# Nanobody variants against a bacterial cupin

Target, a bacterial cupin: MEHEKIKNTKIRLIKSVKNIFEDEVEKNTACSSQIRRVLDLMEALEPDPDQPQQPEAVPGCRHLSQLLDMAETGPAAAVGAAIRELEPTLVWAQNPRYNAENKGADFMDNYGWSALGLISSSKMSFGVLMLGPGLTYPPTSYESEGVFLVISGSPEWKSGDAPWVRVESGDIICRPFGGAEGKRPGTKPMLALYAWMYK

Starting nanobody, numbered sequentially along the chain: EVQLVESGGGLVQAGGSLGLSCSASGLTVEDYRMGWYRQAPGKQREFVARIKYLDSTNYADTVKGRFTISRDNAKNTVYLQMNSLKPEDTAVYYCSSRKSYRTEYWGQGTLVTVSS

Backbone model:
């Protein structure tokens, strides 16, 4: 894949996410103020000039083809299409504090995240989270607030003290600063875009 | 200075067609979410159509299937093709541009009158 083609695909990815977030802001929902802050921070979001030359995979990447196929018929299809084009270049990672002893082998075999070869300001982490079927990412509190877009899958999501709620492709979830966040994909895997904002 | 200049308005019989143009200067239409709104006398301005980044589009339910928004990036121009016009489509039509939730520009409008 040509370097310039990869760069143009990343720009297309950013624009496709902006379309979804800008449409959502116009609805003036409870998430709108957080989405506006994400959009402000996305002004600094750009292709990473220092991206590693070689892709890196995690075991959970075996779910990617299914996840991207499911995205084709949903509201995030343009986002999924851009990710599919970038897929041979992506670097997938796992939290270095997680292992088979503290998360279990099933979690480690079915989980990963990617920054999509993008770089953002120090106030935001931006990327995608992938979870295989049957997993639970237990509710965990973070020193951040978050906005999430479900690209594909129908996971259950827990944000703060609210109960678990099933969400669908195209849904946007927001989490307050310091709130707990939990995810469980159910019988199909999930792919979600995340935008974590720090103080 | 950003300017949006609408043209193509006029009088048309019900069931007819009319094409509107919005010529832009001071911005690149490809980089903006461009839209058409309309305002009938004594009514609030209402959304008609939008063309977004990557040429994805949205339409008001009242115009779906009859109106088509498009743009020509080389001419820096946005179009609204209006077919199967009805008397209730009579309004001043405004071109709009938006980048993110913060920046918004409007044209001065072009009058469309649909006679029965």
């Amino acid at each position: 894949m040509e370097h310039e083609k990869i760069k143009n695909t990343k720009i297309r990815l950013i624009k496709s996410v902006k379309n979804i977030f800008e449409d959502e802001v116009e609805k003036n929902t409870a998430c709108s103020s957080q989405i506006r802050r994400v959009l402000d921070l996305m002004e600094a979001l750009e292709p990473d000039p220092d991206q590693p030359q070689q892709p890196e995979a995690v075991p959970g990447c075996r779910h990617l083809s299914q996840l991207l196929d499911m995205a084709e018929t949903g509201p995030a299809a343009a986002v999924g299409a851009a990710i599919r084009e970038l897929e041979p270049t992506l670097v997938w990672a796992q939290n270095p504090r997680y292992n088979a002893e503290n998360k279990g082998a099933d979690f480690m075999d079915n989980y990963g995240w990617s920054a999509l070869g993008l770089i953002s300001s120090s106030k935001m982490s931006f990327g995608v989270l992938m979870l295989g079927p049957g997993l639970t990412y237990p509710p965990t509190s973070y020193e951040s607030e978050g906005v999430f877009l479900v690209i594909s899958g129908s996971p259950e999501w827990k944000s703060g003290d609210a109960p678990w709620v099933r969400v669908e492709s195209g849904d946007i979830i927001c989490r307050p600063f310091g709130g707990a966040e939990g995810k469980r994909p159910g019988t199909k895997p999930m792919l979600a875009l995340y935008a974590w904002m720090y103080k | 200075e950003v300017q949006l200049v609408e043209s193509g308005g006029g009088l048309v019989q019900a069931g007819g067609s009319l094409g509107l143009s919005c010529s832009a200067s001071g911005l690149t239409v490809e980089d903006y979410r461009m839209g058409w709104y309309r305002q009938a006398p004594g009514k609030q301005r209402e959304f008609v159509a939008r063309i977004k980044y990557l040429d994805s589009t949205n339409y008001a339910d009242t115009v779906k299937g009859r109106f088509t928004i498009s743009r020509d990036n080389a001419k820096n121009t946005v179009y609204l093709q209006m077919n199967s016009l009805k008397p209730e489509d009579t309004a001043v039509y405004y071109c709009s541009s938006r980048k993110s939730y913060r920046t918004e520009y409007w044209g001065q409008g072009t009058l469309v009158t649909v006679s029965s």

The complexes described here are computer models, so every binding outcome is a prediction rather than a measurement.

## Variant 1: T103A

Nanobody Thr103, in CDR3, has no steady contact with the target. What does T103A do to the starting design, the first parent?

Result: The variant ranks lower and is dropped. Ala103 makes no steady contact either, so the contacts do not explain the loss.

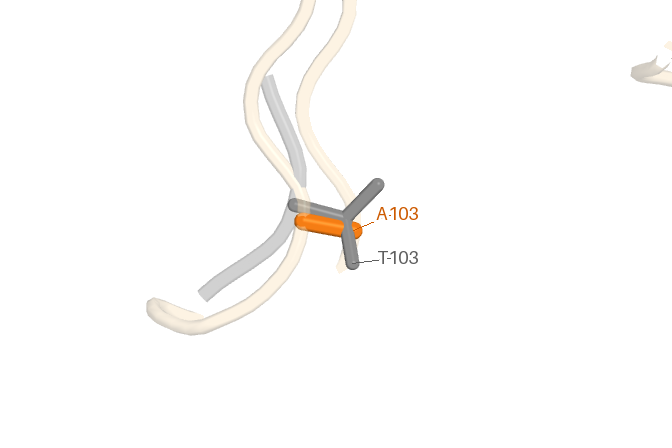
T103A, with the old side chain gray and the new one orange; target residues, blue in these close-ups, are too distant to appear. In every panel, a dashed line is a polar contact in that particular model; the text follows the consensus of the predictions, so the two can differ.

## Variant 2: Y101E

CDR3's Tyr101 packs against target Arg36 and Asp40 and hydrogen-bonds to the latter. How does Y101E fare?

Result: Predicted binding is greatly reduced. Glu101 finds no steady partner, and nanobody Arg102 and Leu54 lose contacts with target Asp40 and Ser16, respectively. A flexible acid probably cannot replace the ring's broad packing surface.

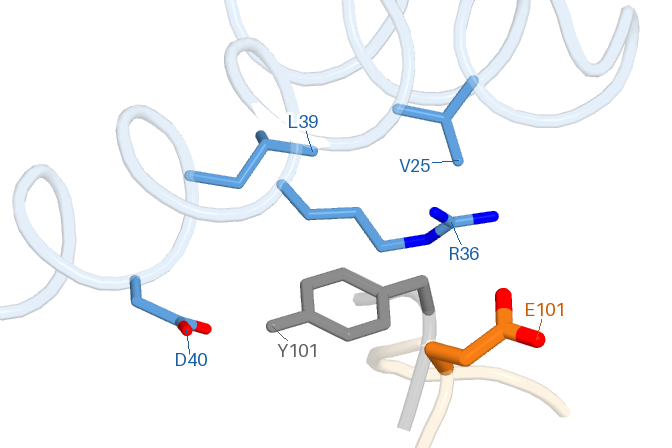
Y101E beside target Arg36, Leu39 and Asp40.

## Variant 3: D31T, R98L, Y101K

Asp31 in CDR1 grazes target Lys15, Arg98 in CDR3 forms a salt bridge with target Glu26, and Tyr101 rests on target Arg36 and Asp40. What follows from D31T, R98L and Y101K together?

Result: The variant ranks far worse, with no reliable binding pose. Losing both a charge pair and an aromatic ring may be responsible.

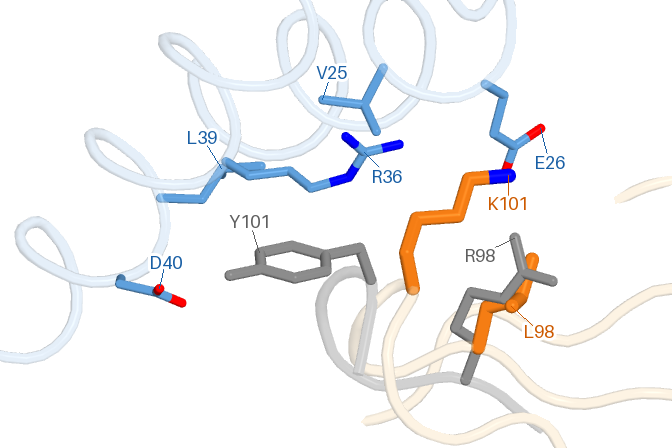
Y101K and R98L near target Glu26, Arg36 and Asp40.

## Variant 4: D31F, Y53L, S56T

CDR2's Tyr53 lies against target Lys15, Lys18, Asn19 and Glu22, with hydrogen bonds to the last two. Asp31 and Ser56 only brush target Lys15 and Asn19, respectively. How do D31F, Y53L and S56T compare with the parent?

Result: The combination comes out far behind in the prediction, and its placement is uncertain. Tyr53 had the most contacts to lose, but its replacement is not isolated here.

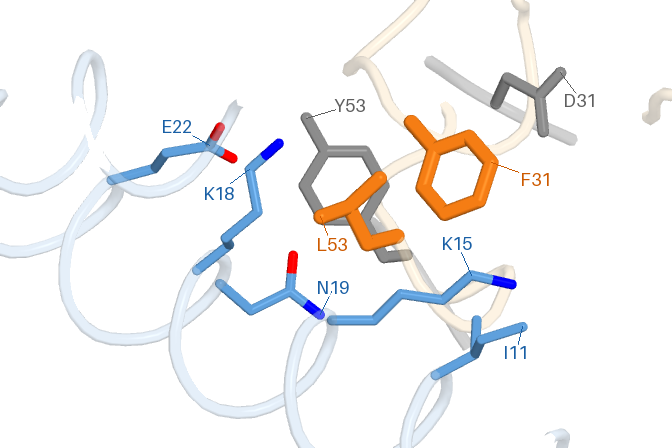
Y53L and D31F near target Lys15, Lys18, Asn19 and Glu22.

## Variant 5: Y101K

Y101K alone puts a positive charge in place of the ring that touches target Arg36 and Asp40. What happens?

Result: Predicted binding is much weaker. Lys101 hydrogen-bonds to target Asn28 instead of pairing with Asp40, and nanobody Leu54 loses target Ser16. With either charge faring badly, the ring's packing seems to be what matters.

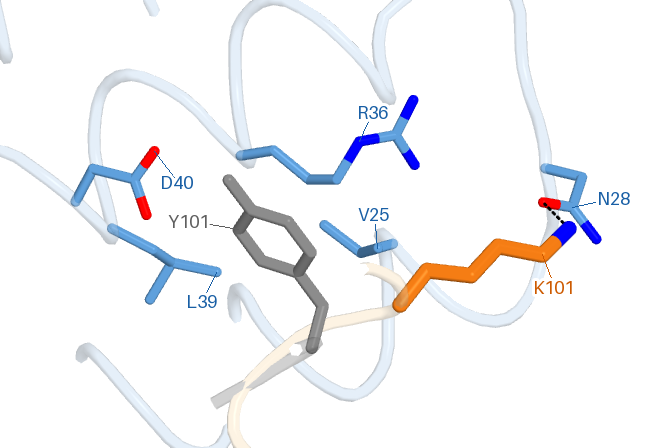
Y101K with target Asn28, Arg36 and Asp40.

## Variant 6: R50Y

Arg50 in CDR2 forms a salt bridge with target Glu26. What is the effect of R50Y?

Result: The variant ranks far lower, and the model cannot place it with confidence. Tyrosine can hydrogen-bond but carries no positive charge, which suggests that this salt bridge is an anchor.

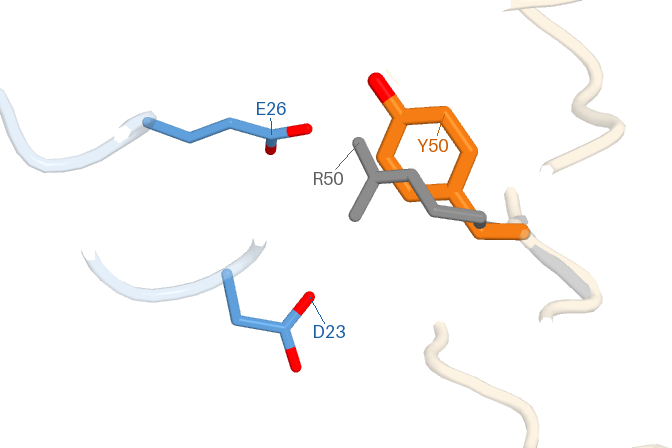
R50Y laid onto the parent's pose, near target Asp23 and Glu26.

## Variant 7: Y101D

Y101D puts a short acid where Tyr101 meets target Arg36 and Asp40. How does it rank?

Result: It ranks worse, and the starting design remains the parent. Asp101 sits near the like charge of target Asp40, probably adding repulsion to the loss of the ring. The contacts do not show why it costs less than glutamate.

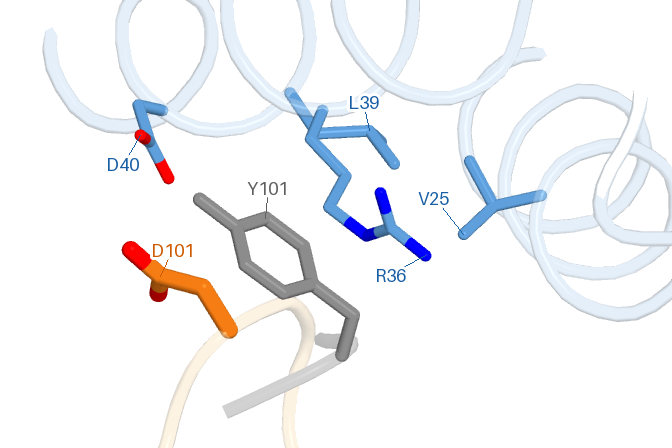
Y101D beside target Arg36, Leu39 and Asp40.

## Variant 8: R33L

Arg33 in CDR1 packs against target Glu22 and forms salt bridges with Glu22, Asp23 and Glu26. What does R33L do?

Result: Predicted binding is improved, and this variant becomes the parent. Leu33 keeps the packing on target Glu22, which now pairs with nanobody Arg98. Nanobody Asp31 gains a salt bridge to target Lys15 and Ser100 packs on target Asp40, while Tyr53 loses target Glu22 and Leu54 loses target Ser16. A smaller, neutral side chain may let the loops settle more favorably, outweighing the lost salt bridges.

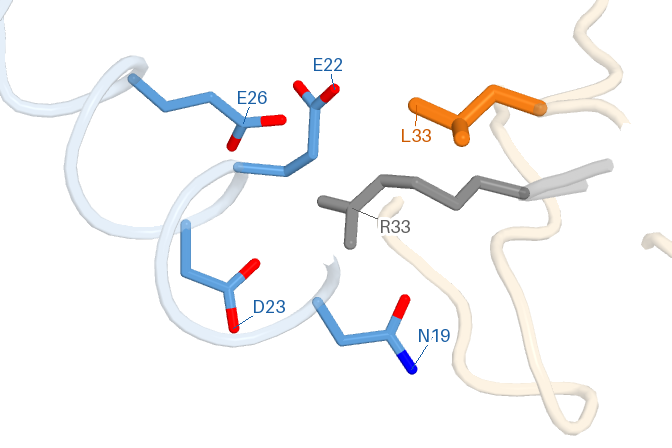
R33L facing target Glu22, Asp23 and Glu26.

## Variant 9: V29F, L33R, K52Q

In CDR1, Val29 has no steady target contact and Leu33 packs on target Glu22. CDR2's Lys52 pairs with target Asp23. What comes of V29F, L33R and K52Q?

Result: The variant ranks much lower and has no dependable pose. It undoes the favorable leucine and removes a positive partner for target Asp23, though Phe29 could also disturb its loop.

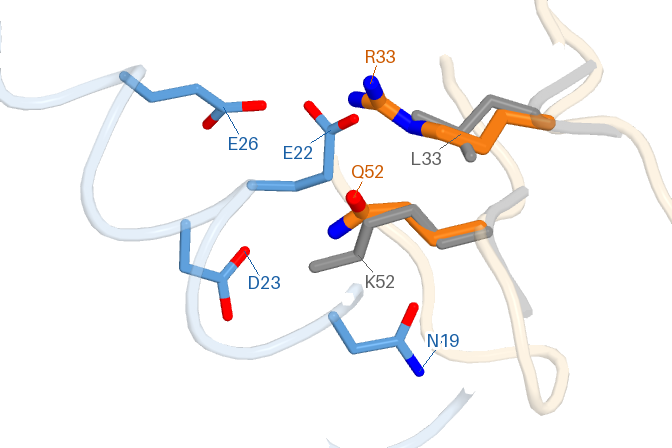
L33R and K52Q laid onto the parent's pose, near target Glu22, Asp23 and Glu26.

## Variant 10: Y101A

In this parent, Tyr101 packs on target Glu22, Arg36 and Leu39, hydrogen-bonds to Glu22, and has a backbone hydrogen bond with target Asp40. What does Y101A change?

Result: Predicted binding is weaker. Ala101 touches only target Arg36. Nanobody Arg98 regains target Glu26, but Asp31 loses its salt bridge and Ser100 its packing. A methyl group is probably too small to span this patch.

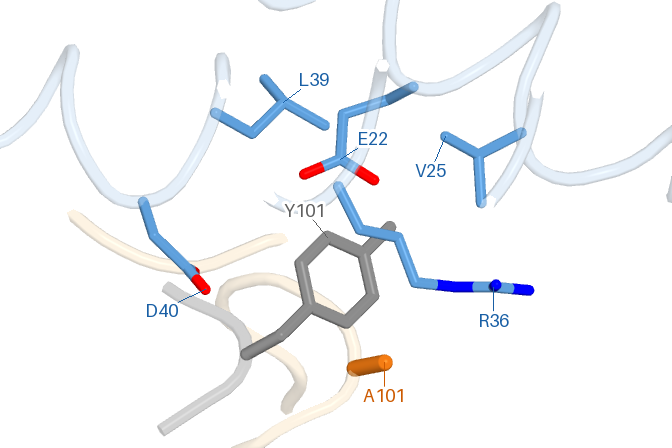
Y101A among target Glu22, Arg36, Leu39 and Asp40.

## Variant 11: L33I, K99R, S100N

Leu33 rests on target Glu22. In CDR3, Lys99 grazes target Glu43, while Ser100 packs on target Asp40 and Glu43 and hydrogen-bonds to the latter. How do L33I, K99R and S100N fare?

Result: They come out behind in the prediction. Ile33 still touches target Glu22, Arg99 pairs with target Glu43, and Asn100 packs on Glu43 with a backbone hydrogen bond to Glu22. Nanobody Asp31 loses its salt bridge, but the contacts offer no clear explanation.

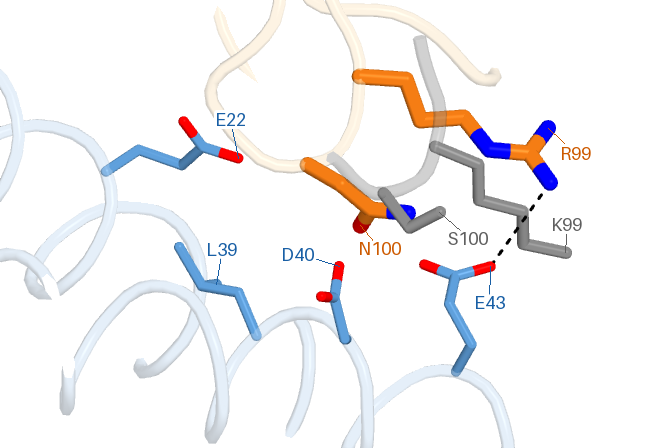
S100N and K99R near target Glu22, Asp40 and Glu43.

## Variant 12: E30W, Y53E, L54Q

Glu30 in CDR1 barely reaches target Lys15. Tyr53 covers target Lys15, Lys18 and Asn19, and Leu54 packs on target Arg12 and Lys15. What happens with E30W, Y53E and L54Q?

Result: Predicted binding is sharply reduced, with no pose to trust. This stretch of target helix is basic, yet its long side chains may favor nonpolar packing over polar partners.

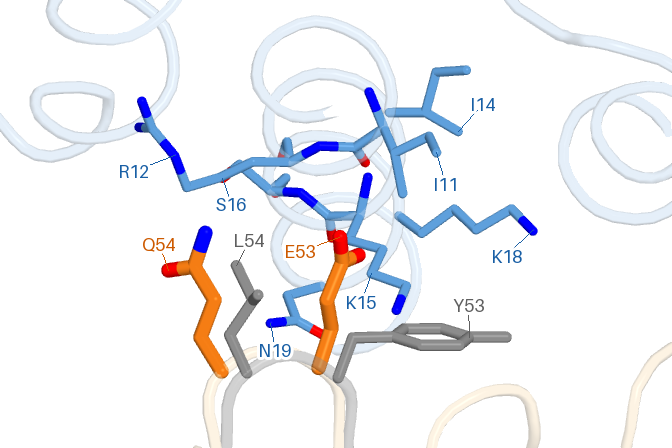
Y53E and L54Q laid onto the parent's pose, near target Arg12, Lys15, Lys18 and Asn19.

## Variant 13: S56Y, N58D, Y101R

In CDR2, Ser56 brushes target Asn19, and Asn58 brushes target Asp23 and Glu26. Tyr101 spans target Glu22, Arg36, Leu39 and Asp40. How do S56Y, N58D and Y101R rank?

Result: The variant ranks far worse. Arg101 forms a salt bridge with target Asp40 but gives up the ring's other partners, Tyr56 makes only glancing contacts, and Asp58 lies near target Asp23. Lost packing and repulsion between acids could both contribute.

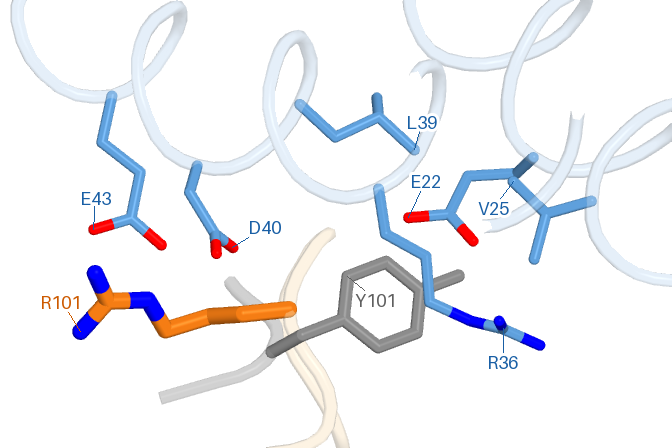
Y101R with target Glu22, Arg36, Asp40 and Glu43.

## Variant 14: L54D, N58Y, S100N

Leu54 lies on target Arg12 and Lys15, Asn58 skims target Asp23 and Glu26, and Ser100 touches target Asp40 and Glu43. What do L54D, N58Y and S100N do?

Result: Predicted binding is far weaker, and no convincing pose emerges. Losing leucine's nonpolar surface is one possible cause among the three replacements.

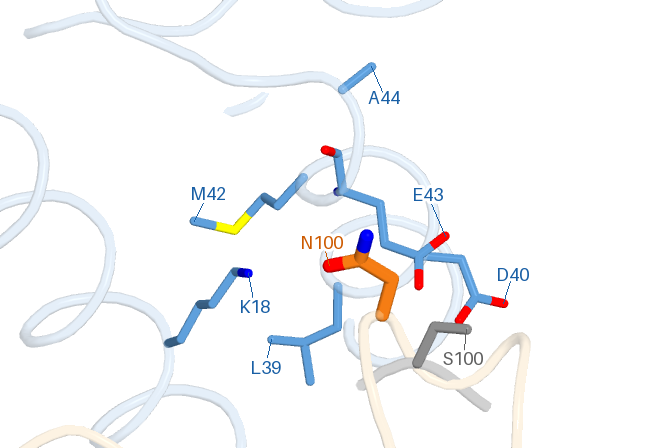
S100N laid onto the parent's pose, near target Leu39, Asp40 and Glu43.

## Variant 15: K52L, N58R, S100T

Lys52 pairs with target Asp23, Asn58 lightly touches target Asp23 and Glu26, and Ser100 contacts target Asp40 and Glu43. What follows from K52L, N58R and S100T?

Result: The variant ranks higher and becomes the parent. Arg58 takes over the salt bridge to target Asp23, Leu52 packs on target Asn19, and Thr100 packs on target Glu43. Nanobody Lys99 now pairs with Glu43, while Asp31 loses target Lys15. Keeping the charge pair while adding packing may explain the gain, though no single replacement can be credited.

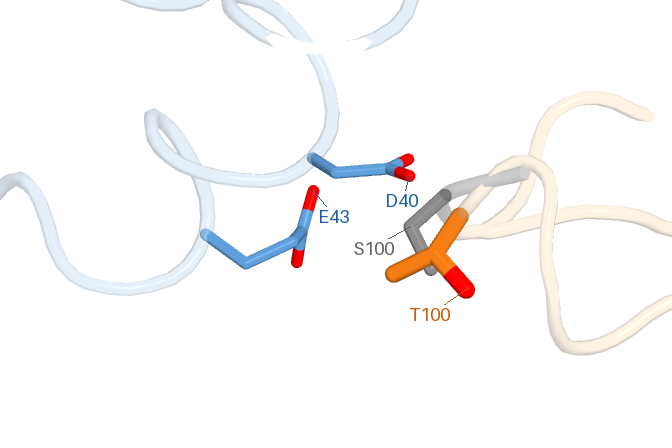
S100T beside target Asp40 and Glu43.

## Variant 16: Y53Q

Tyr53 packs on target Lys15, Lys18 and Asn19, with a backbone hydrogen bond to Asn19. What does Y53Q do?

Result: Predicted binding is reduced, although Gln53 keeps the same partners. Nanobody Thr100 and Tyr101 gain packing on target Asp40, but Lys99 loses its salt bridge and Tyr101 its packing on target Glu22 and Val25. The rigid ring at position 53 may help position the whole nanobody.

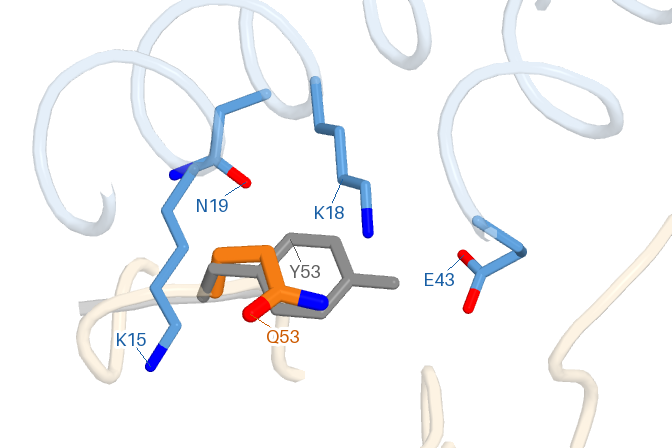
Y53Q against target Lys15, Lys18 and Asn19.

## Variant 17: S56T, R58K, Y101L

Ser56 grazes target Asn19, Arg58 pairs with target Asp23, and Tyr101 contacts target Glu22, Val25, Arg36, Leu39 and Asp40. How do S56T, R58K and Y101L fare?

Result: The variant comes out well behind in the prediction, without a reliable pose. Two replacements are conservative, so suspicion falls on Leu101, which lacks tyrosine's reach and hydroxyl.

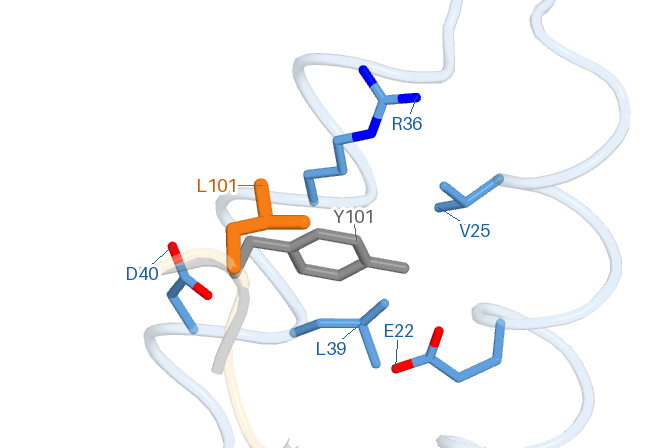
Y101L among target Glu22, Val25, Arg36, Leu39 and Asp40.

## Variant 18: R50G, L54K, K99R

Arg50 pairs with target Glu26, Leu54 packs on target Arg12 and Lys15, and Lys99 pairs with target Glu43. What is the effect of R50G, L54K and K99R?

Result: The variant ranks far lower, and its position on the target is unresolved. Gly50 cannot form the salt bridge, and Lys54 would face positive charges. Either could be costly.

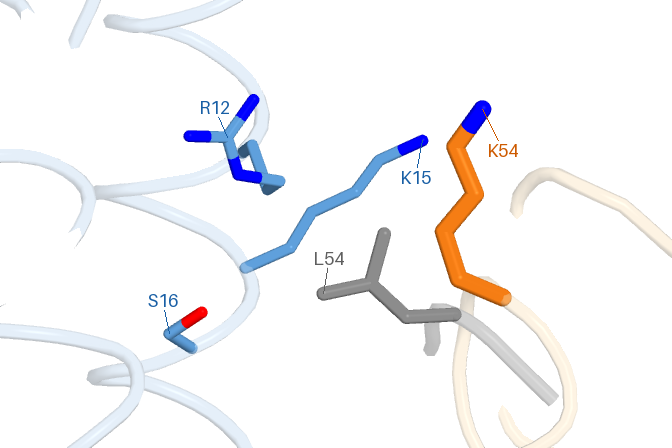
L54K laid onto the parent's pose, near target Arg12, Lys15 and Ser16.

## The best design and what the target favors

Variant 15 is the best overall, carrying R33L, K52L, N58R and S100T. It ranks far higher than the starting design, and its interface is modeled with confidence.

Final sequence: EVQLVESGGGLVQAGGSLGLSCSASGLTVEDYLMGWYRQAPGKQREFVARILYLDSTRYADTVKGRFTISRDNAKNTVYLQMNSLKPEDTAVYYCSSRKTYRTEYWGQGTLVTVSS

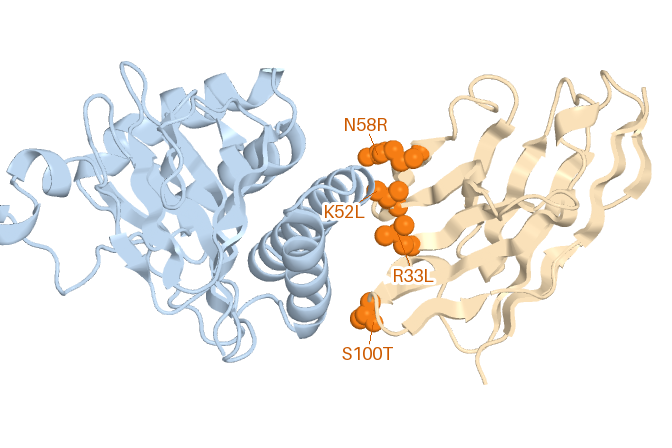
The final complex, with the target pale blue, the nanobody pale orange and the side chains that differ from the start as orange spheres.

The predictions favor positive side chains placed against the target's helical acids: nanobody Arg50 with Glu26, Arg58 with Asp23, Arg98 with Glu22, and Lys99 with Glu43. Only Arg50 is tested alone. More charge is not always preferred, since leucine outranks arginine at position 33.

They also favor two nanobody tyrosines. Tyr53 covers target Lys15, Lys18 and Asn19, and Tyr101 spans target Glu22, Val25, Arg36, Leu39 and Asp40. Nanobody Leu52, Leu54 and Thr100 add packing, though the evidence for them comes from combined replacements.

The changes to avoid, by these predictions, are replacing either tyrosine, removing the charge at position 50, and trimming Thr103 to alanine. Acids close to target Asp23 or Asp40, and polar or charged side chains at nanobody position 54, appear only in variants that rank lower.